The target is the Invasion associated locus B (IalB) protein from Rhizobium.

Target sequence: MQKFDDWYYRCIDGKAADGAALTSCEVAQIATVKQGDQDVNILTLAVAKVLAPTATDKKATKQPASELVLTTLVPLNMYLPAGISIDASDKQVVQLAYRNCNQAGCWAQQKLDAKMVSALSKAADGTGHVQMMNGQKVNIKFSLKGLSAALDALQKAASN

Starting binder sequence: SSYRASGFFFAFQLLQSLAASLSEKKQEKLFAYFDRKMDELAEKGEEEFYNMSDEEIKKFVENILDEFLKENQ

Backbone model:
Amino acid sequence: MQKFDDWYYRCIDGKAADGAALTSCEVAQIATVKQGDQDVNILTLAVAKVLAPTATDKKATKQPASELVLTTLVPLNMYLPAGISIDASDKQVVQLAYRNCNQAGCWAQQKLDAKMVSALSKAADGTGHVQMMNGQKVNIKFSLKGLSAALDALQKAASN
Amino acid sequence: SSYRASGFFFAFQLLQSLAASLSEKKQEKLFAYFDRKMDELAEKGEEEFYNMSDEEIKKFVENILDEFLKENQ
């Protein structure tokens, strides 16, 4: 597992549903807040390269396209309609809708287009915005330092 | 801790990558199955996930996928 400033990069090999060998890589960070003397995990973020999902009417190709997907995890008791928004510096660059909640927390995902990647790569500071079920709005600071280099590593792994 | 959250998070990410060729409907059912398995581990104290290596995470995820494919042809 490598570290690019504040981002962790790791890969693992596996057998895909179609039987093919596949290397899965992610770049990830955990943002914490202080609660008394302790740091409490409140936002986990990762970007991964994922093969485009097969639709029922999708034409077959020799190699499916890959896409960058941002996945986030926050604690339970979120106001789900608000989703999660991500700022780079002081500008909103990503809006994520929640997928589901399980005992680990509430999960949200968003495909990253080139504009989103560029905005995230240019900034040093990120902020996640969530709303609790009680109406409280929480701003979660995290680092964008090293994300550009970590994404480069992610792209190189997929080329092999 | 960060390691604990990383284990659960990485298992989800790996499953998503391994299942990408499935239809969207099958993926929805697969992740519902995965969520149930995660909740079962949480009920048992979760120590295995706190200390799982990448290879142990891989085996866990691949077993879930294999079980799902057998039951959902």

Nobody has measured binding here: both the structures and the effects described are what a structure prediction model computes.

With the starting design as the reference, the first variant carries two edits in the binder's helix 1, F9L and Q16F. F9 lies against a broad patch of the target: T44, L45, A46, T71, T72, L73 and W107. Q16 rests on V50 and hydrogen-bonds to Q109. The pair is predicted to impair binding, so the reference stays. L9 still covers much of its patch but loses L45 and L73, while F16 sits on V50 and V69. A likely cost is at position 16, where phenylalanine's side chain cannot hydrogen-bond to Q109 as glutamine does.

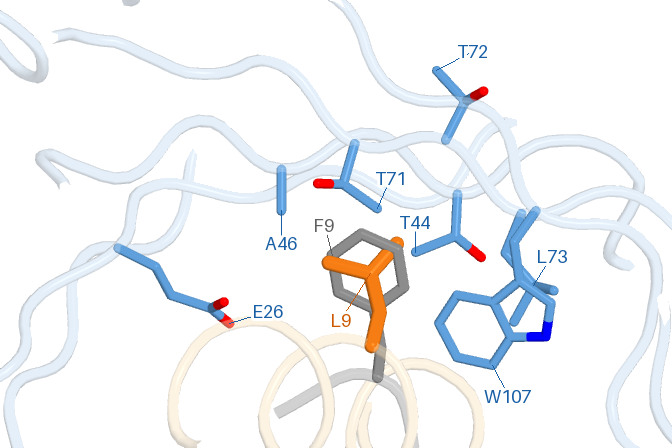
Close-up of F9L near the target's E26, T44, A46, T71, T72, L73 and W107, with the old side chain in gray, the new one in orange and the target's residues in blue. Each close-up shows one of several predicted models, with close polar atoms joined by dashes; the description keeps to bonds found in a majority of the models.

The next variant combines F8W and L18M in helix 1 with D35S in helix 2 and D54T in helix 4. In the reference, F8 touches A104, and L18 nestles against G14, A16 and L22 while its backbone pairs with that of A17. D35 hydrogen-bonds to N100 and N102, and D54 forms a salt bridge with R10. This variant is predicted to impair binding severely, and the reference is kept. The model finds no placement it trusts for any of the four new residues. One plausible factor is that threonine has no charge with which to hold R10, but the edits are not separated.

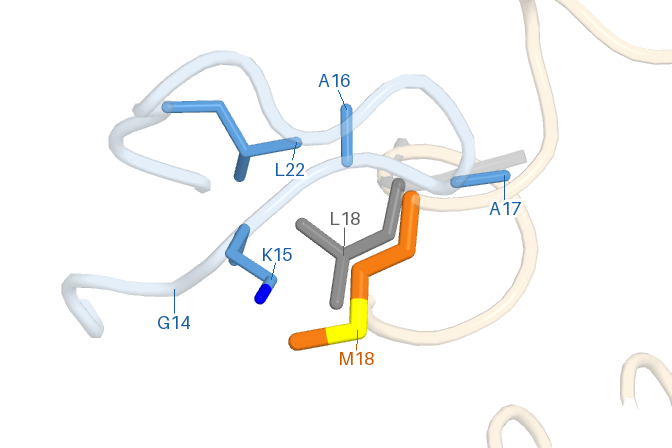
Close-up of L18M with the target's G14, K15, A16, A17 and L22.

Four edits come together again: S6E in the first loop, F8K and F10W in helix 1, and Q27M in helix 2. S6 only grazes R10 and I30, and Q27 does little more at P53. F8 rests on A104, while F10 covers R10, I12 and E26. Binding is predicted to be impaired by a large margin, leaving the reference in place. Again, the new residues have no reliable modelled position. Lysine may contribute by putting a positive charge where phenylalanine met nonpolar A104, though any of the other edits could matter as much.

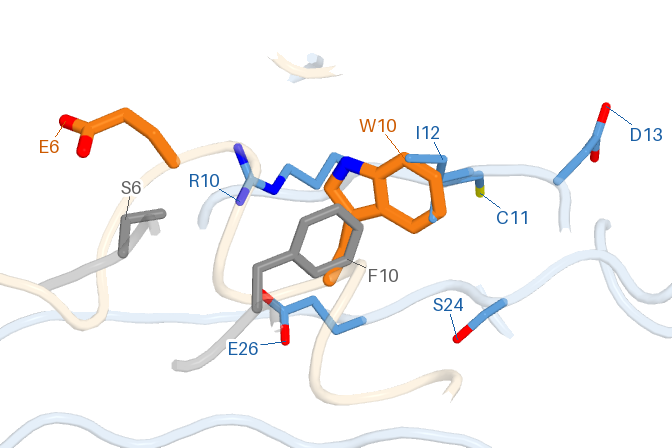
Close-up of F10W and S6E, the variant laid onto the earlier design's pose, with the target's R10, C11, I12, D13, S24 and E26.

Next come S21P, in the loop after helix 1, and F49Q, in helix 3. The backbone of S21 hydrogen-bonds to T54, whereas F49 has no lasting contact with the target. Together they are predicted to improve binding, and this variant becomes the reference. P21 now sits against A16 and D18, and neighboring L18 adds a contact with K15. Q49 stays clear of the target, as F49 did. Proline's nonpolar ring probably suits the surface at A16 better than serine's small polar side chain, although F49Q may also play a part.

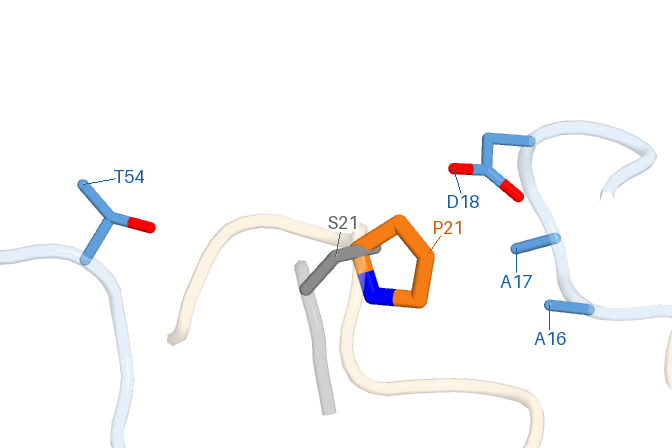
Close-up of S21P with the target's A16, A17, D18 and T54.

The following variant returns to helix 1 with L14Y and Q16L. L14 lies on I12, and Q16 hydrogen-bonds to Q109. The result is predicted to impair binding greatly, so the reference does not change. Y14 keeps I12 and adds S24, but L16 merely skims Q109, and nearby F12 loses that residue as well. Leucine cannot hydrogen-bond through its side chain, which is one likely cost. What tyrosine contributes cannot be told from this pair.

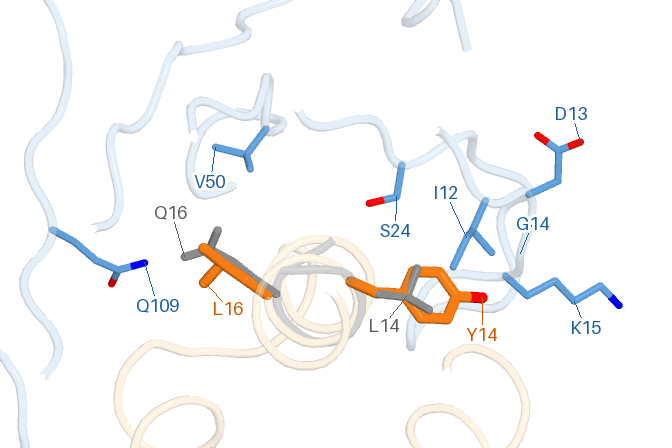
Close-up of L14Y and Q16L with the target's I12, D13, G14, K15, S24, V50 and Q109.

Polar chemistry is altered by F10R in helix 1, D35N in helix 2, and D54N and I57S in helix 4. F10 covers R10 and E26, D35 hydrogen-bonds to N100 and N102, D54 holds R10 in a salt bridge while touching I12, and I57 also rests on I12. The set is predicted to impair binding, and the reference stands. N35 keeps only N102, N54 retains a hydrogen bond to R10 but no salt bridge, and S57 loses its contact. The binder's new R10 lies close to the target's own R10, so repulsion between like charges is a probable contributor.

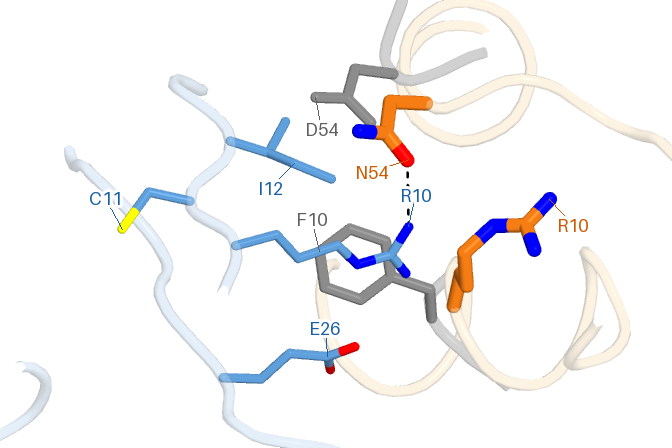
Close-up of F10R and D54N with the target's R10, C11, I12 and E26.

F12H in helix 1 is joined by F31G and M38S in helix 2 and E62D in helix 4. F12 spans T71, R99, W107 and Q109. M38 leans on W107, F31 hardly reaches R99, and E62 hydrogen-bonds to the backbone of K15. Binding is predicted to be strongly impaired, and the reference is retained. H12 hydrogen-bonds to R99 and stays on W107 but gives up T71 and Q109, S38 leaves W107, and D62 loses K15. Histidine is smaller and more polar than phenylalanine, which may weaken the nonpolar cover here, but the four edits share the result.

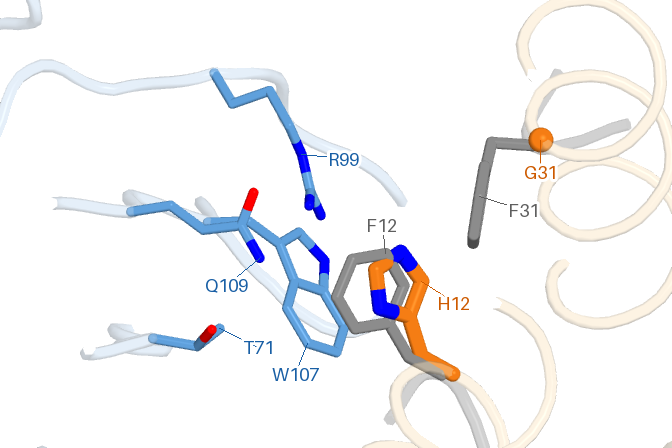
Close-up of F12H and F31G with the target's T71, R99, W107 and Q109.

Another variant has P21A in the loop after helix 1, F31L and A42D in helix 2, and M52F in the loop before helix 4. P21 sits on A16 and D18, and A42 on Q103, while F31 and M52 have only marginal contact with R99 and R10 respectively. The combination is predicted to impair binding by a wide margin, and the reference remains. A21 scarcely meets D18, D42 still touches Q103, and F52 has no stable contact. Alanine is probably too small to replace proline's cover of A16, a loss that need not account for the whole effect.

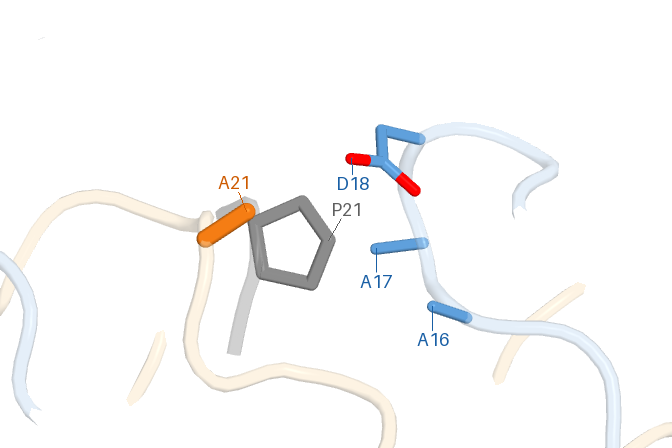
Close-up of P21A with the target's A16, A17 and D18.

Two positions change next: F9A in helix 1 and L22G in the loop that follows. F9 rests on T44, A46, T71, L73 and W107, and L22 lies against A17. This pair is predicted to impair binding severely, so the reference carries on. The model cannot place either new residue with confidence. Since glycine has no side chain, it cannot supply leucine's contact with A17, a likely part of the loss. The pair leaves open how much F9A adds.

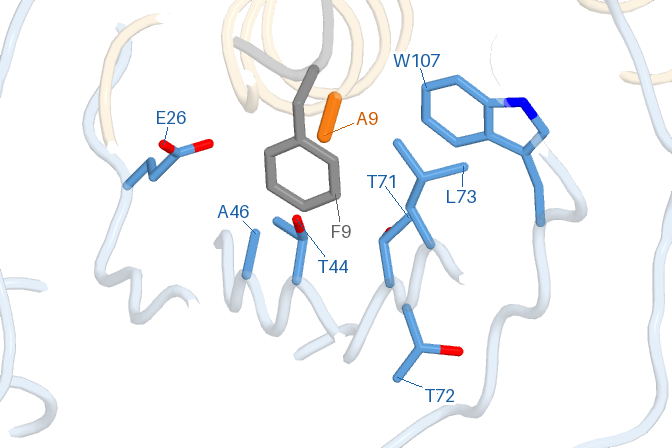
Close-up of F9A with the target's E26, T44, A46, T71, T72, L73 and W107.

Y3W in the first loop is now tried with L14A in helix 1, P21Y in the following loop and D54F in helix 4. Y3 touches M1, Y8, A28 and I30, L14 meets I12, P21 covers A16 and D18, and D54 pairs with R10. A large impairment of binding is predicted, and the reference is unchanged. None of the new side chains has a dependable modelled position. Phenylalanine cannot form D54's salt bridge with R10, one probable cost among several edits.

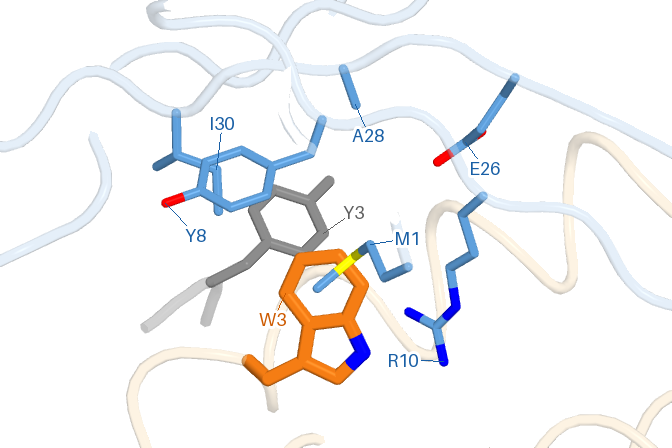
Close-up of Y3W, the variant laid onto the earlier design's pose, with the target's M1, Y8, R10, E26, A28 and I30.

The edits R4I, in the first loop, and L69F, in helix 4, lie near the edge of the interface. R4 brushes I30, D39 and N41, and L69 just meets A17. Even so, binding is predicted to be greatly impaired, and the reference is kept. F69 makes a firmer contact with A17, but I4 has none that lasts. Elsewhere, Q13 loses a hydrogen bond to E26, and E62 loses one to the backbone of K15. Removing R4's positive charge near the target's D39 may hurt, but the contacts do not explain so large an effect.

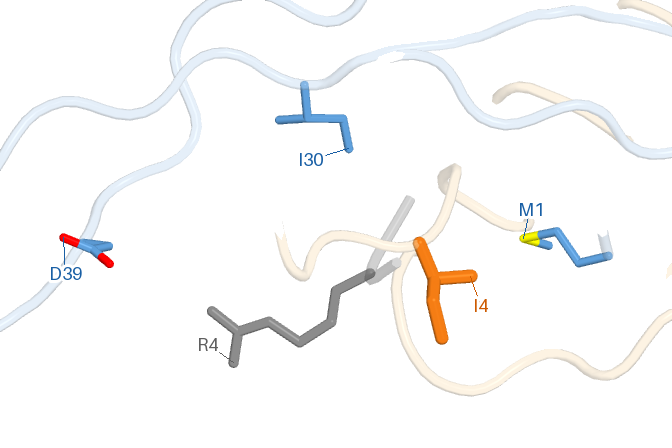
Close-up of R4I with the target's M1, I30 and D39.

Alongside S2P in the first loop, the next variant has F9A and L18M in helix 1 and A42M in helix 2. S2 hardly touches Y8, while F9 covers T44, A46, T71, L73 and W107. L18 rests on G14, K15, A16 and L22 and pairs with A17 through its backbone, and A42 touches Q103. Predicted binding is about the same, and the reference stays. A9 has only faint contacts, and M18 keeps little beyond the backbone pairing. M42, however, reaches A104 as well as Q103, and methionine's longer nonpolar side chain may offset some of what is lost.

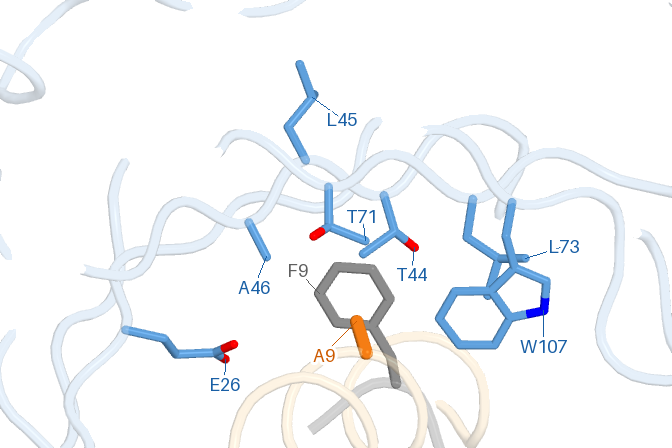
Close-up of F9A with the target's E26, T44, L45, A46, T71, L73 and W107.

F9A appears again, with Q13G and S17N in helix 1 and D39E in helix 2. Here F9 has the same broad patch, Q13 hydrogen-bonds to E26 and T71, S17 does so to S24, and D39 to the backbone of Q103. The change is predicted to leave binding about level, so the reference is not replaced. A9 keeps T71, G13 has almost no contact, and E39 shifts to N102. N17 still hydrogen-bonds to S24 and also reaches the backbones of K49 and L51. Asparagine's larger polar side chain perhaps compensates for contacts lost elsewhere.

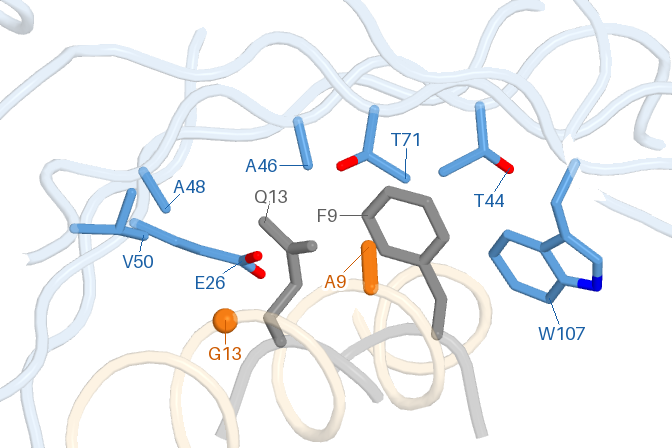
Close-up of F9A and Q13G with the target's E26, T44, A46, A48, V50, T71 and W107.

A smaller variant pairs S1F, at the start of the chain, with F31L in helix 2. S1 barely meets Y8, and F31 has only a slight contact with R99. It is predicted to impair binding by a large margin, and the reference holds. F1 has no stable contact, whereas L31 actually sits more firmly on R99. The contacts therefore offer no explanation. F31L was also present in the earlier variant with P21A, which had a similarly poor prediction, but neither case isolates it.

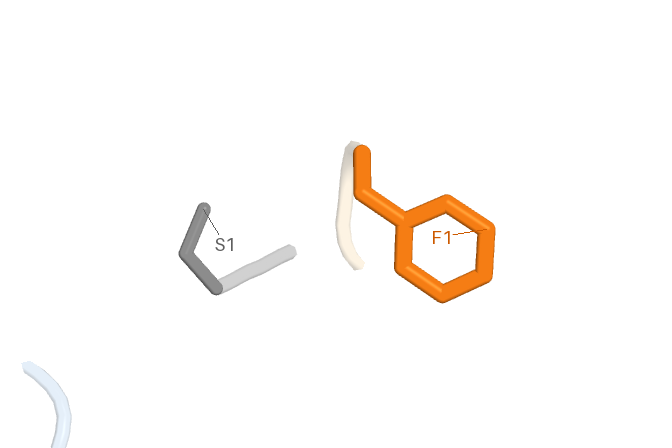
Close-up of S1F, the old binder laid onto the new pose, with no target residue close enough to be drawn.

S2P returns, now with F9P, L14F and S17N in helix 1. S2 has little contact, F9 covers its patch from T44 to W107, L14 rests on I12, and S17 hydrogen-bonds to S24. The combination is predicted to improve binding and becomes the new reference. P9 keeps only T71 and L73, but F14 spreads over I12, D13, G14 and S24, and N17 again reaches the backbones of K49 and L51. Phenylalanine's greater nonpolar bulk at 14 is a likely help. Tyrosine, tried there earlier, is also large but carries a polar hydroxyl, and it came with Q16L.

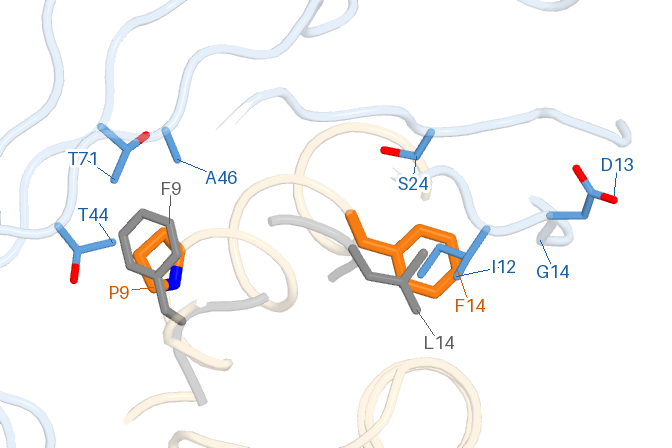
Close-up of F9P and L14F with the target's I12, D13, G14, S24, T44, A46 and T71.

Two helices are edited next, with A42Y in helix 2 and L65E in helix 4. A42 touches Q103, and L65 lightly brushes K15 and A17. Binding is predicted to be essentially unchanged, leaving the reference as it was. Y42 extends to A104 while keeping Q103, and E65 remains only loosely near K15, A16 and A17. Position 65 probably tolerates the switch from nonpolar to charged because it has little contact to lose.

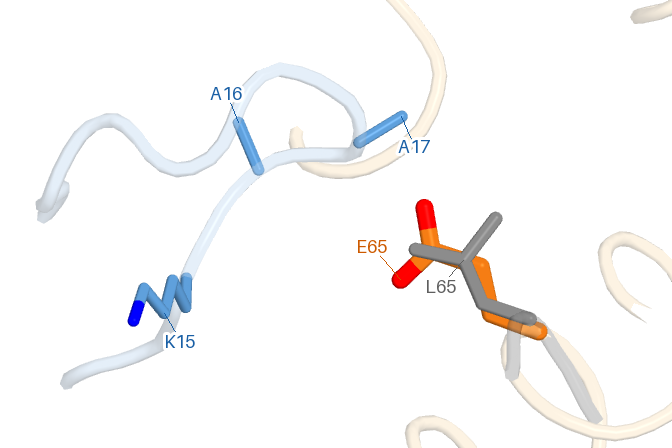
Close-up of L65E with the target's K15, A16 and A17.

The newer phenylalanine is itself replaced by F14Q in helix 1, together with L22M in the loop. F14 covers I12, D13, G14 and S24, and L22 lies on A17. The outcome is predicted to impair binding greatly, so the reference remains. Q14 stays on I12 and hydrogen-bonds to S24 but leaves D13 and G14, while M22 keeps A17. Glutamine offers less nonpolar surface than phenylalanine, a likely disadvantage here, though L22M could share the blame.

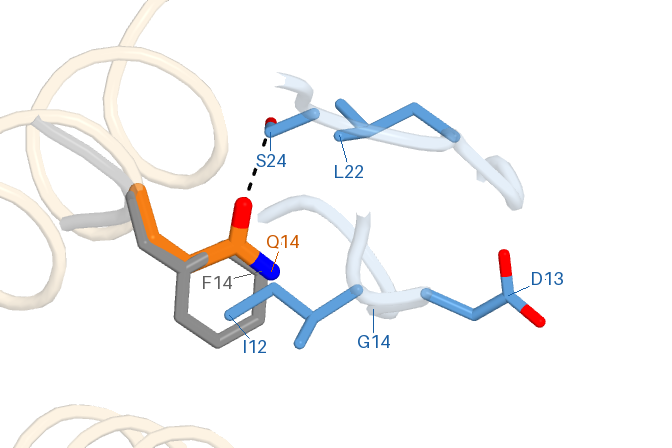
Close-up of F14Q with the target's I12, D13, G14, L22 and S24.

F8L in helix 1 is combined with Y33F and A42L in helix 2 and E46I in helix 3. F8 now touches L73, A104 and W107, and A42 sits on Q103. Neither Y33 nor E46 has a lasting contact with the target. This variant is predicted to improve binding and becomes the reference. L8 keeps only W107, but L42 covers both Q103 and A104, and I46 comes just within reach of the same two residues. Leucine's larger nonpolar side chain at 42 may make up for what L8 gives away at A104, although the edits are not tested apart.

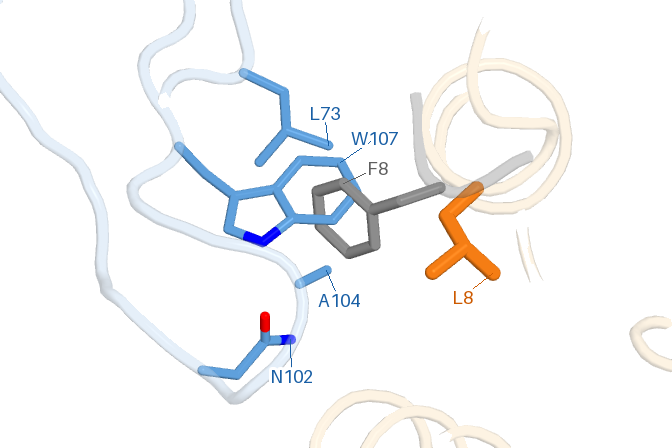
Close-up of F8L with the target's L73, N102, A104 and W107.

That variant is the overall best. Against the starting design, it is predicted to improve binding by a large margin, and it carries S2P, F8L, F9P, L14F, S17N, S21P, Y33F, A42L, E46I and F49Q.

Final binder sequence: SPYRASGLPFAFQFLQNLAAPLSEKKQEKLFAFFDRKMDELLEKGIEEQYNMSDEEIKKFVENILDEFLKENQ

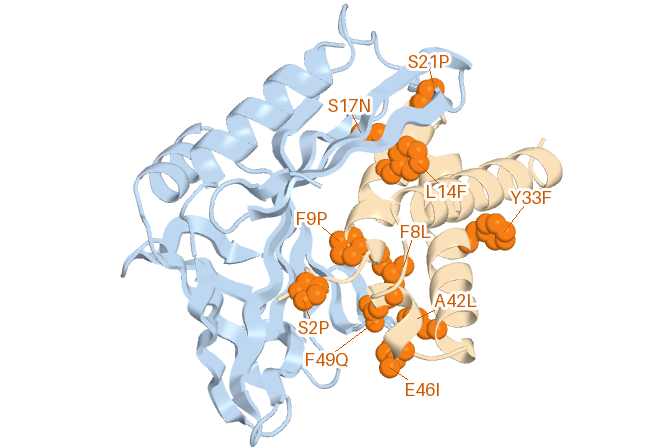
The whole final complex, with the target in pale blue, the binder in pale orange and the side chains that differ from the start as orange spheres.

What this target wants, so far as the predictions show, is a mostly nonpolar helix 1 with polar groups at a few set points. They favor phenylalanine at 10, 12 and 14, facing the areas around I12 and W107. At 14, tyrosine, alanine and glutamine all appear in strongly impaired variants, though never alone. Leucine suits 8, where tryptophan and lysine came with large losses. Position 9 is more forgiving: proline is in the best design, and alanine was neutral in two of its three variants.

Among the polar positions, the predictions favor glutamine at 16, facing Q109, and asparagine at 17, reaching S24 and the backbones of K49 and L51. An aspartate at 54 pairs with R10, and every replacement tried there came in an impaired variant. Aspartate at 35, near N100 and N102, is also best kept. A positive charge at 10, beside the target's own R10, is best avoided.

Around A16 and A17, proline at 21 and leucine at 22 are the safer choices. At 42, a larger nonpolar side chain that reaches A104 is neutral or better, while aspartate appeared only in a strongly impaired variant. F31 is worth leaving alone, since all three variants that changed it did badly, for reasons the contacts do not reveal. Most of these edits were tested in company, so each preference is a lead to test singly, not a settled rule.